# The interface between a nanobody and a TusA family sulfurtransferase

The target is a sulfurtransferase TusA family protein from Oceanospirillales.

Target sequence: MNKQPLSLEGATLPFWRYCSGEQQVIEFDSTGCECPLPMMNAMAGLERIARTGETLVMINGFEPQGLYERVRGCFAWRVEALDERRVMVVFTACDGCESHDFSDRYCKGG

Starting nanobody, numbered sequentially along its chain: EVQLVESGGGLVQAGGSLRLSCVASGIALNDNAQAWYRQPPGNERDWVATIVNGDTYYADSVKGRFTVSRDNAKNTLYLQMNSLEPEDTATYYCWDPENAIWGQGTLVTVSS

Predicted complex (target, then binder):
Amino acid sequence: MNKQPLSLEGATLPFWRYCSGEQQVIEFDSTGCECPLPMMNAMAGLERIARTGETLVMINGFEPQGLYERVRGCFAWRVEALDERRVMVVFTACDGCESHDFSDRYCKGG
Amino acid sequence: EVQLVESGGGLVQAGGSLRLSCVASGIALNDNAQAWYRQPPGNERDWVATIVNGDTYYADSVKGRFTVSRDNAKNTLYLQMNSLEPEDTATYYCWDPENAIWGQGTLVTVSS
Repeated sequence: MNKQPLSLEGATLPFWRYCSGEQQVIEFDSTGCECPLPMMNAMAGLERIARTGETLVMINGFEPQGLYERVRGCFAWRVEALDERRVMVVFTACDGCESHDFSDRYCKGG
Repeated sequence: EVQLVESGGGLVQAGGSLRLSCVASGIALNDNAQAWYRQPPGNERDWVATIVNGDTYYADSVKGRFTVSRDNAKNTLYLQMNSLEPEDTATYYCWDPENAIWGQGTLVTVSS
């Protein structure tokens, strides 16, 4: 695994950047983190990929339903079980979503 | 150059306390988020605690026992660890997300 650390504005958790096939991926793991940390970091990551066209991988202890409500229409996502305790949510930006409002970074439930 | 240097680790009996320090140079801690992570022997690094904008957050396993704080005058991040358990045995790392850097770590061993 050749993941490289990524400095990302607005992030509070470690982010990593790597290639997966032809895709450039950024990734973070918010498993076990208190609200609002998963949301804060997801929105920082989503803001970046909306500009860069990279893929965001979010690893978390559960599906972040509140996040989906905030980003529906501008991002597509798919979910995979990573293991018995964690899910992996893979986001990609839709065209024209660079102007999405990322300022709502605090959630009331994950 | 930006550096984070942890200290304060050592051997302690279960139920005991330690205070870890992380001294930063090349950056000012007062405007940034910082975190403590730990790596138990043979395992991945796990999140422990974060301080951001004066707010503190903790992993469930340490909540009520550990306290993260920051002294801006000394440019130092602290982790006060009370009621230590053998499961707290790990190398503890300071993390600065703005510069994407880790310290070198300080070993904490909690004996039963």

All structures here are computed models, and every effect on binding is a prediction drawn from them rather than a measurement.

## CDR2 and CDR3 at the target's loops

The first mutant changes the binder's Tyr57 to Asp and Ala100 to Arg. Predicted affinity for the target is greatly reduced. In the starting design, Tyr57 of CDR2 lies against the target's Glu34, Pro36 and Leu37, and Ala100 of CDR3 against its Ser7. The mutant cannot be placed reliably, so its contacts are unknown. Replacing a broad ring with a carboxylate beside Glu34 could both remove packing and introduce repulsion, although the arginine may also contribute.

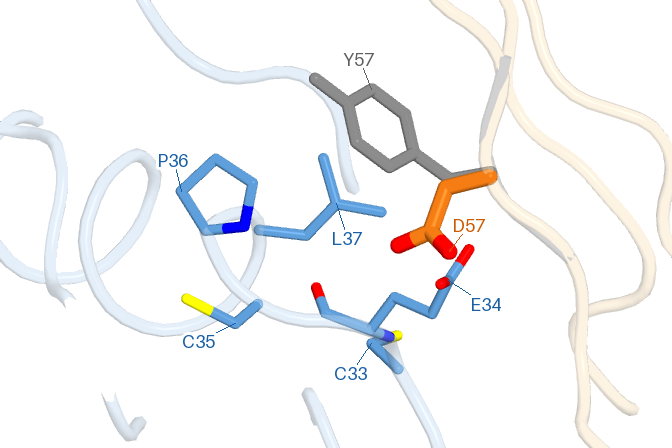
Tyr57 to Asp, laid onto the parent's pose near the target's Glu34, Pro36 and Leu37, with the old side chain gray, the new one orange and target residues blue. Dashes in these pictures mark polar contacts in a single prediction; the text follows the consensus of the predictions, so the two can differ.

In the event of Trp95 to His and Pro97 to Asn, both in CDR3, modelled affinity rises sharply. His95 keeps the tryptophan's contact with the target's Pro14 but loses Leu13. Asn97 rests against the target's Thr12 as the proline did, and adds a hydrogen bond to the backbone of Ala11, which a proline side chain cannot make. The binder's Glu44 also gains a salt bridge to the target's Arg86. The new polar contacts may outweigh the lost packing, and the pair enters the parent sequence, the best design so far and the basis for further mutation.

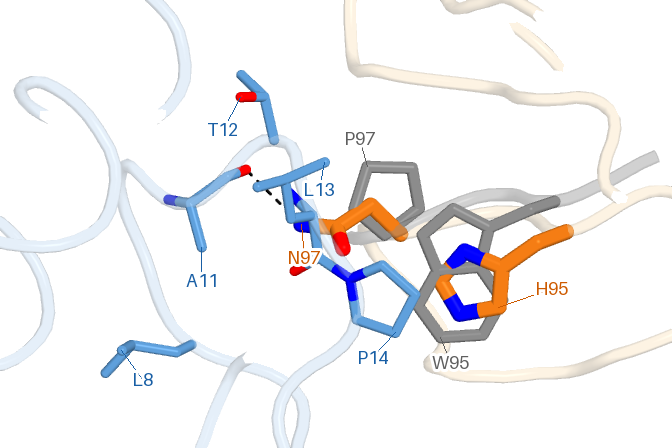
Trp95 to His and Pro97 to Asn beside the target's Ala11, Thr12, Leu13 and Pro14.

The variant with Thr50 to Ile, Tyr57 to Lys and Tyr58 to Lys is predicted to lose much of its affinity. In the parent, Thr50 only grazes the target's Thr12 and Leu37, Tyr57 covers Glu34, Pro36 and Leu37, and the backbone of Tyr58 hydrogen-bonds to Glu34. No dependable bound structure emerges for the mutant. Lysines might seem suited to a nearby glutamate, but any attraction apparently fails to offset this remodelling of CDR2.

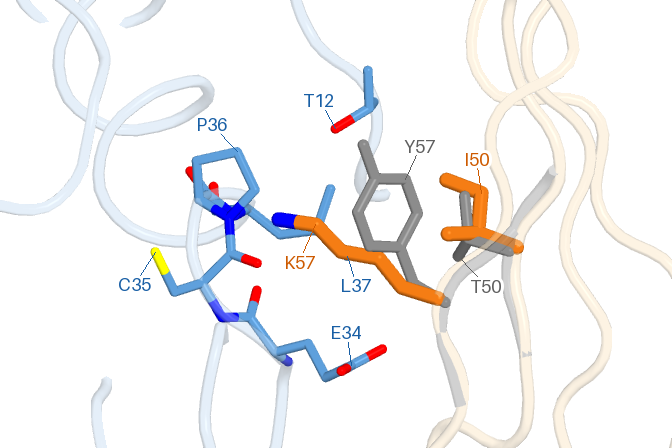
Tyr57 to Lys and Thr50 to Ile, superimposed on the parent's pose near the target's Thr12, Glu34, Pro36 and Leu37.

With Tyr58 to Phe, Asn97 to Gly and Ala100 to Thr, computed binding goes down steeply. Phe58 retains the backbone bond to the target's Glu34. Thr100 keeps contact with the target's Pro5, trades Ser7 for Pro14 and bonds to the backbone of Leu6, while the binder's Thr50 settles against Leu37. Gly97, however, loses the bond to the target's Ala11 and only brushes that loop. This loss, together with glycine's flexibility, may outweigh the added contacts.

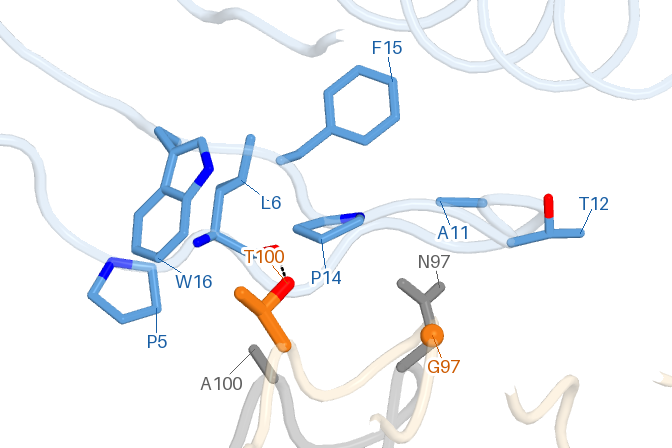
Ala100 to Thr and Asn97 to Gly among the target's Pro5, Leu6, Ala11, Thr12 and Pro14.

## The surface around the target's Thr12 and Pro14

Expected affinity after Ala33 to Gln, Tyr57 to Pro and His95 to Asn is much reduced. The parent's Ala33, in CDR1, meets the target's Thr12, His95 meets Pro14, and Tyr57 spans Glu34, Pro36 and Leu37. The mutant's position on the target is uncertain. Two aromatic rings disappear, proline constrains the CDR2 backbone, and glutamine needs more room than alanine, so several causes are plausible.

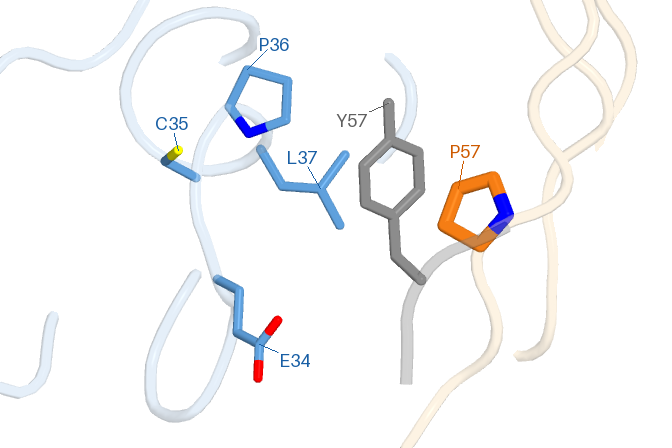
Tyr57 to Pro beside the target's Glu34, Cys35, Pro36 and Leu37.

Given Val52 to Phe, His95 to Trp and Glu98 to Lys, affinity is predicted to increase. Phe52 keeps the valine's contact with the target's Thr12 and reaches Met40, whose sulfur-containing side chain suits an aromatic partner. The restored Trp95 covers the target's Thr12 and Leu13 as well as Pro14, and Lys98 preserves the backbone bond to Ser7. The binder's Thr50 gains contact with Leu37, while Asn97 leaves Thr12 and adds hydrogen bonds to the target's Ser7 and Leu8. Broader nonpolar packing is a likely contributor, though no mutation is isolated. All three join the parent sequence.

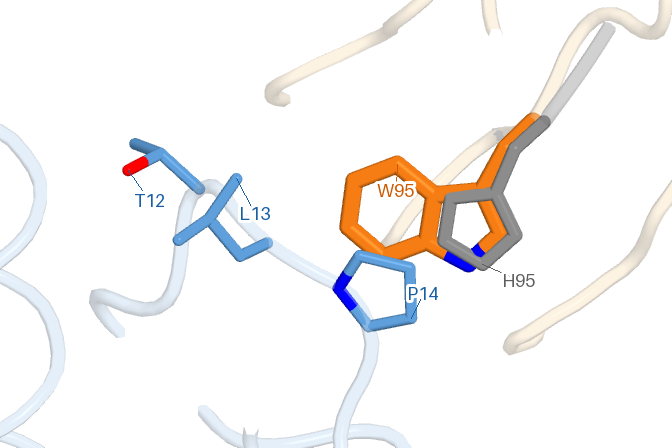
His95 to Trp against the target's Thr12, Leu13 and Pro14.

## Binder positions 58 and 100

The variant carrying Tyr58 to Arg and Ala100 to Arg loses affinity heavily in the prediction. Arg58 keeps the backbone bond to the target's Glu34, and Arg100 touches the target's Pro5, Leu6 and Ser7, as the alanine does in this parent. The losses lie elsewhere: the binder's Thr50 parts from Leu37, and Asn97 gives up its bonds to Ser7 and Leu8. The long, charged side chains may disturb the seating of neighbouring residues.

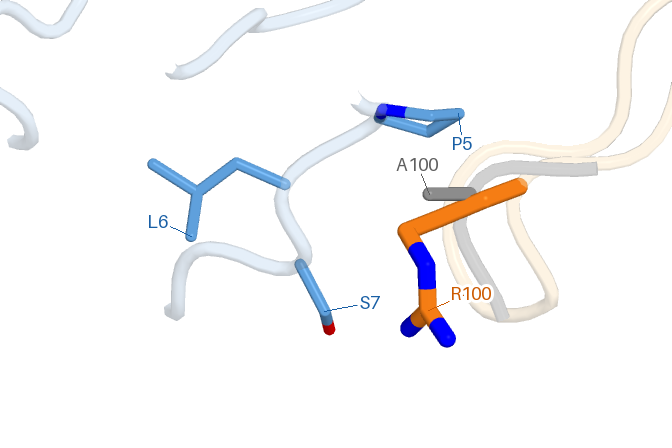
Ala100 to Arg beside the target's Pro5, Leu6 and Ser7.

What happens with Tyr58 to Lys and Ala100 to Thr is that predicted binding goes down. Both positions again retain their partners on the target, Glu34 for the former and Pro5, Leu6 and Ser7 for the latter. Yet the binder's Thr50 loses Leu37, and Asn97 loses its bond to Leu8 and its packing with Ala11. As before, the cost appears to be indirect.

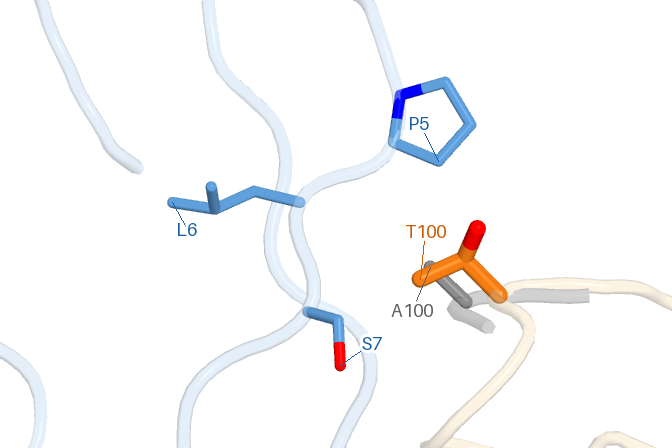
Ala100 to Thr beside the target's Pro5, Leu6 and Ser7.

Modelled affinity after Tyr58 to Leu and Ala100 to Lys is far lower. No trustworthy complex is obtained, so the fate of the contacts with the target's Glu34 and with Pro5, Leu6 and Ser7 is unknown. The result fits a preference for tyrosine at 58, alanine at 100, or both.

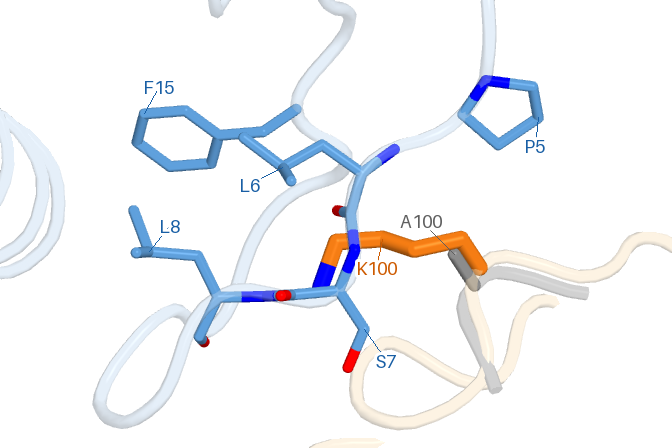
Ala100 to Lys, overlaid on the parent's pose near the target's Pro5, Leu6, Ser7 and Leu8.

In the event of Phe52 to Ile, Thr56 to Leu and Ala100 to Leu, affinity is expected to decrease. Ile52 still meets the target's Thr12 but falls short of Met40. Leu56 remains as marginal to the target's Glu34 as the threonine, and Leu100 finds no partners beyond the alanine's. The binder's Asn97 shifts toward Thr12, losing its contacts with Ser7 and Leu8 and its packing with Ala11. Either this shift or the loss of Met40 could explain the decline.

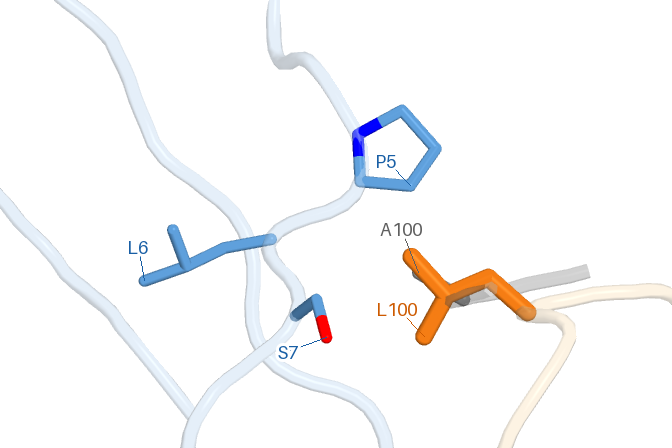
Ala100 to Leu next to the target's Pro5, Leu6 and Ser7.

## CDR3 along the target's N-terminal loop

The Ala33 to Gly, Ala59 to Leu and Lys98 to Tyr variant suffers a large predicted loss of affinity. Without its methyl group, position 33 no longer holds the target's Thr12. Leu59 turns a faint contact with the target's Gly32 into a firm one, and Tyr98 retains the backbone bond to Ser7. However, the binder's Asn97 loses its bonds to Ser7 and Leu8, and Ala100 loses Pro5. The gain at Gly32 seems insufficient to offset a looser hold on the N-terminal loop.

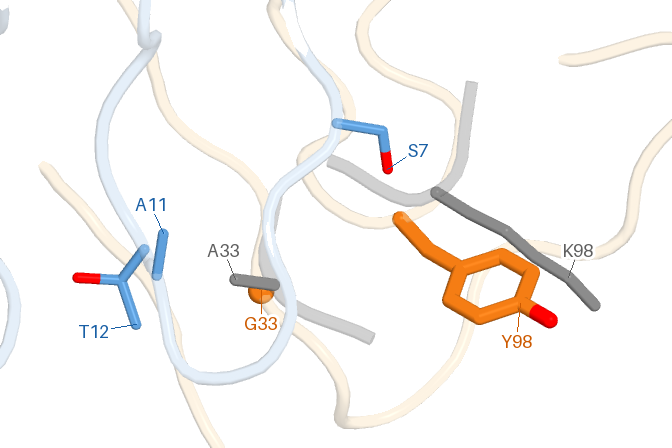
Lys98 to Tyr and Ala33 to Gly near the target's Ser7, Ala11 and Thr12.

With Asn97 to Ser and Asn99 to Ser, computed binding goes up. The contacts do not explain this. Asn97 bonds to the target's Ser7, Leu8 and Ala11, whereas Ser97 merely skims Ser7 and Ala11. Position 99 loses its slight contact with Ser7, and the binder's Ala100 loses Pro5. Small polar side chains may let CDR3 adopt a more comfortable shape, but that is conjecture. Both serines are carried into the parent sequence.

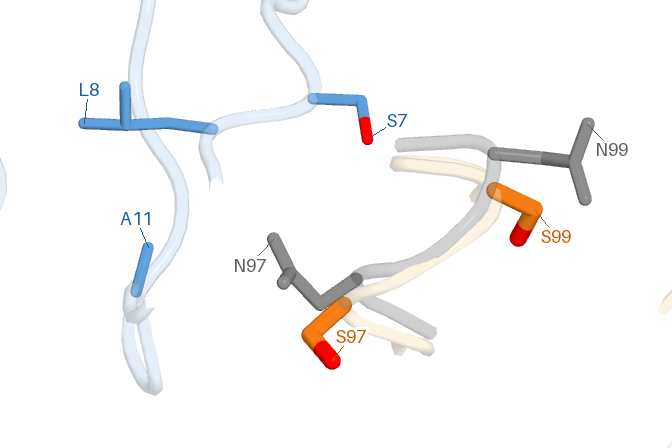
Asn97 to Ser and Asn99 to Ser alongside the target's Ser7, Leu8 and Ala11.

Predicted affinity after Lys98 to Leu and Ala100 to Asn is reduced. Leu98 loses the backbone bond to the target's Ser7, and Asn100 exchanges the alanine's close contact with Ser7 for glancing ones with Pro5, Leu6, Ser7, Pro14 and Phe15. The framework residue Trp102 also separates from the target's Trp16. Diffuse contacts appear to be a poor substitute for well-seated ones.

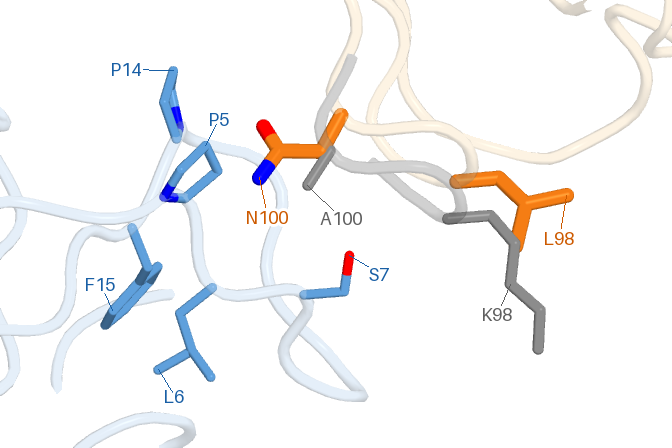
Ala100 to Asn and Lys98 to Leu near the target's Pro5, Leu6, Ser7, Pro14 and Phe15.

## CDR2 at the target's Glu34 and Leu37

Given Tyr57 to Phe, Ser97 to Thr and Lys98 to Glu, modelled affinity decreases greatly. Phe57 covers the target's Glu34, Pro36 and Leu37 just as tyrosine does, Thr97 draws closer to Ala11, and Glu98 keeps the backbone bond to Ser7. Nothing in these contacts accounts for the drop. The missing hydroxyl at 57, the branching at 97 and the charge reversal at 98 all remain candidates.

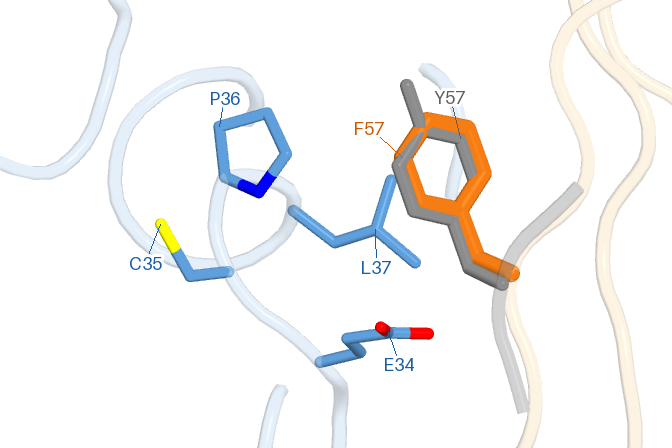
Tyr57 to Phe against the target's Glu34, Cys35, Pro36 and Leu37.

The variant with Thr56 to Asp, Tyr58 to Trp and Ser97 to Leu is expected to lose a great deal of affinity. Asp56 loses the threonine's light contact with the target's Glu34, perhaps through repulsion between like charges. Trp58 preserves the backbone bond to Glu34, but the binder's Thr50 comes away from Leu37. Leu97 gains a backbone bond to the target's Ser7 and lies against Ala11, so added contacts at this position again accompany a weaker prediction.

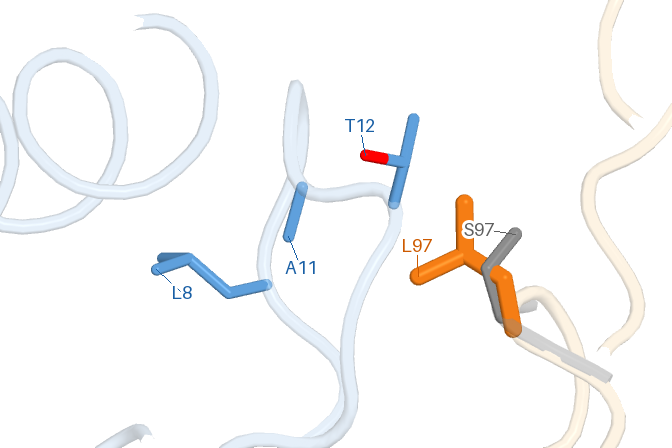
Ser97 to Leu beside the target's Leu8, Ala11 and Thr12.

What happens with Thr50 to Ile, Tyr58 to Asn and Lys98 to Tyr is that predicted binding falls sharply. Whereas Thr50 sits against the target's Leu37, Ile50 only grazes Thr12, Leu13 and Leu37. Asn58 loses the bond to Glu34, although Tyr98 keeps its bond to Ser7. The binder's Trp47 also loses Leu37, Tyr57 loses Glu34, and Glu44 loses its salt bridge to Arg86. This whole side of the interface appears to loosen.

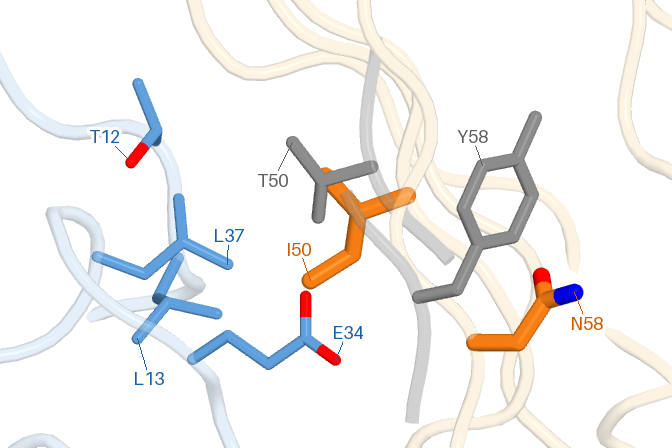
Thr50 to Ile and Tyr58 to Asn near the target's Thr12, Leu13, Glu34 and Leu37.

Computed affinity after Thr50 to Glu, Tyr58 to Leu and Trp95 to Lys is greatly reduced, and the mutant has no well-defined placement. In the parent, these positions meet the target's Leu37, its Glu34 and its Thr12 to Pro14 stretch, respectively. Glu50 and Lys95 would bring charges onto largely nonpolar surfaces, where shedding water is probably costly.

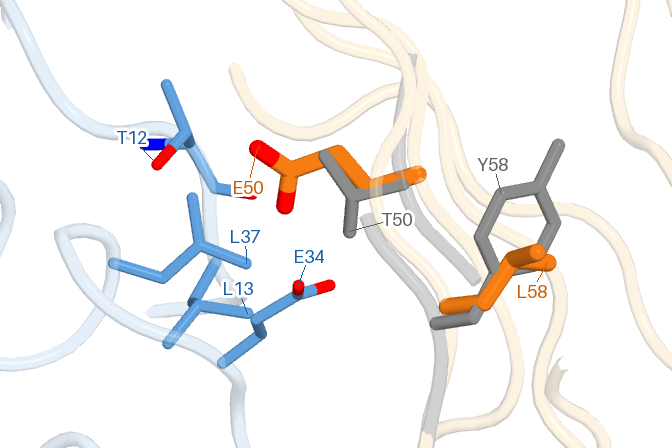
Thr50 to Glu and Tyr58 to Leu, laid onto the parent's pose near the target's Thr12, Leu13, Glu34 and Leu37.

## What the target asks of a binder

The best design overall differs from the start by Val52 to Phe, Pro97 to Ser, Glu98 to Lys and Asn99 to Ser. It is predicted to bind far better, and its interface is modelled with confidence.

Final sequence: EVQLVESGGGLVQAGGSLRLSCVASGIALNDNAQAWYRQPPGNERDWVATIFNGDTYYADSVKGRFTVSRDNAKNTLYLQMNSLEPEDTATYYCWDSKSAIWGQGTLVTVSS

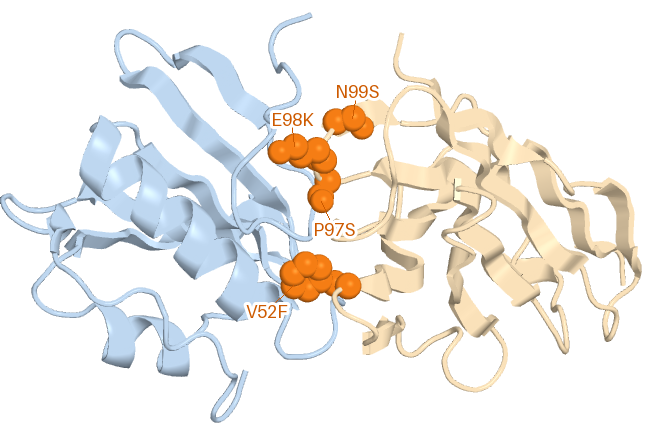
The final complex, with the target pale blue, the binder pale orange and side chains that differ from the start shown as orange spheres.

The predictions favor aromatic cover over two target surfaces. On one, the binder's Trp95, Tyr37 and Trp102 gather around Pro14, with Trp102 reaching Trp16, while Ala33 and Phe52 meet Thr12. Histidine also appears workable at 95. On the other, the binder's Trp47 and Tyr57 cover the stretch from Gly32 to Leu37, Thr50 supports Leu37, and Phe52 extends to Met40. Polar contacts complete the interface: the binder's Lys63 and the backbone of Tyr58 engage the target's Glu34, Glu44 pairs with Arg86, and the backbone of Lys98 bonds to Ser7.

Along the target's N-terminal loop, the predictions favor serine at binder positions 97 and 99, lysine at 98 and alanine at 100. They disfavor enlarging Ala100, replacing Ala33, Thr50, Tyr57 or Tyr58, and placing acidic residues near the target's Glu34 or charges against its nonpolar surfaces. Because every mutant combines mutations, these preferences are inferences from recurring patterns, and additional contacts alone do not guarantee stronger predicted binding.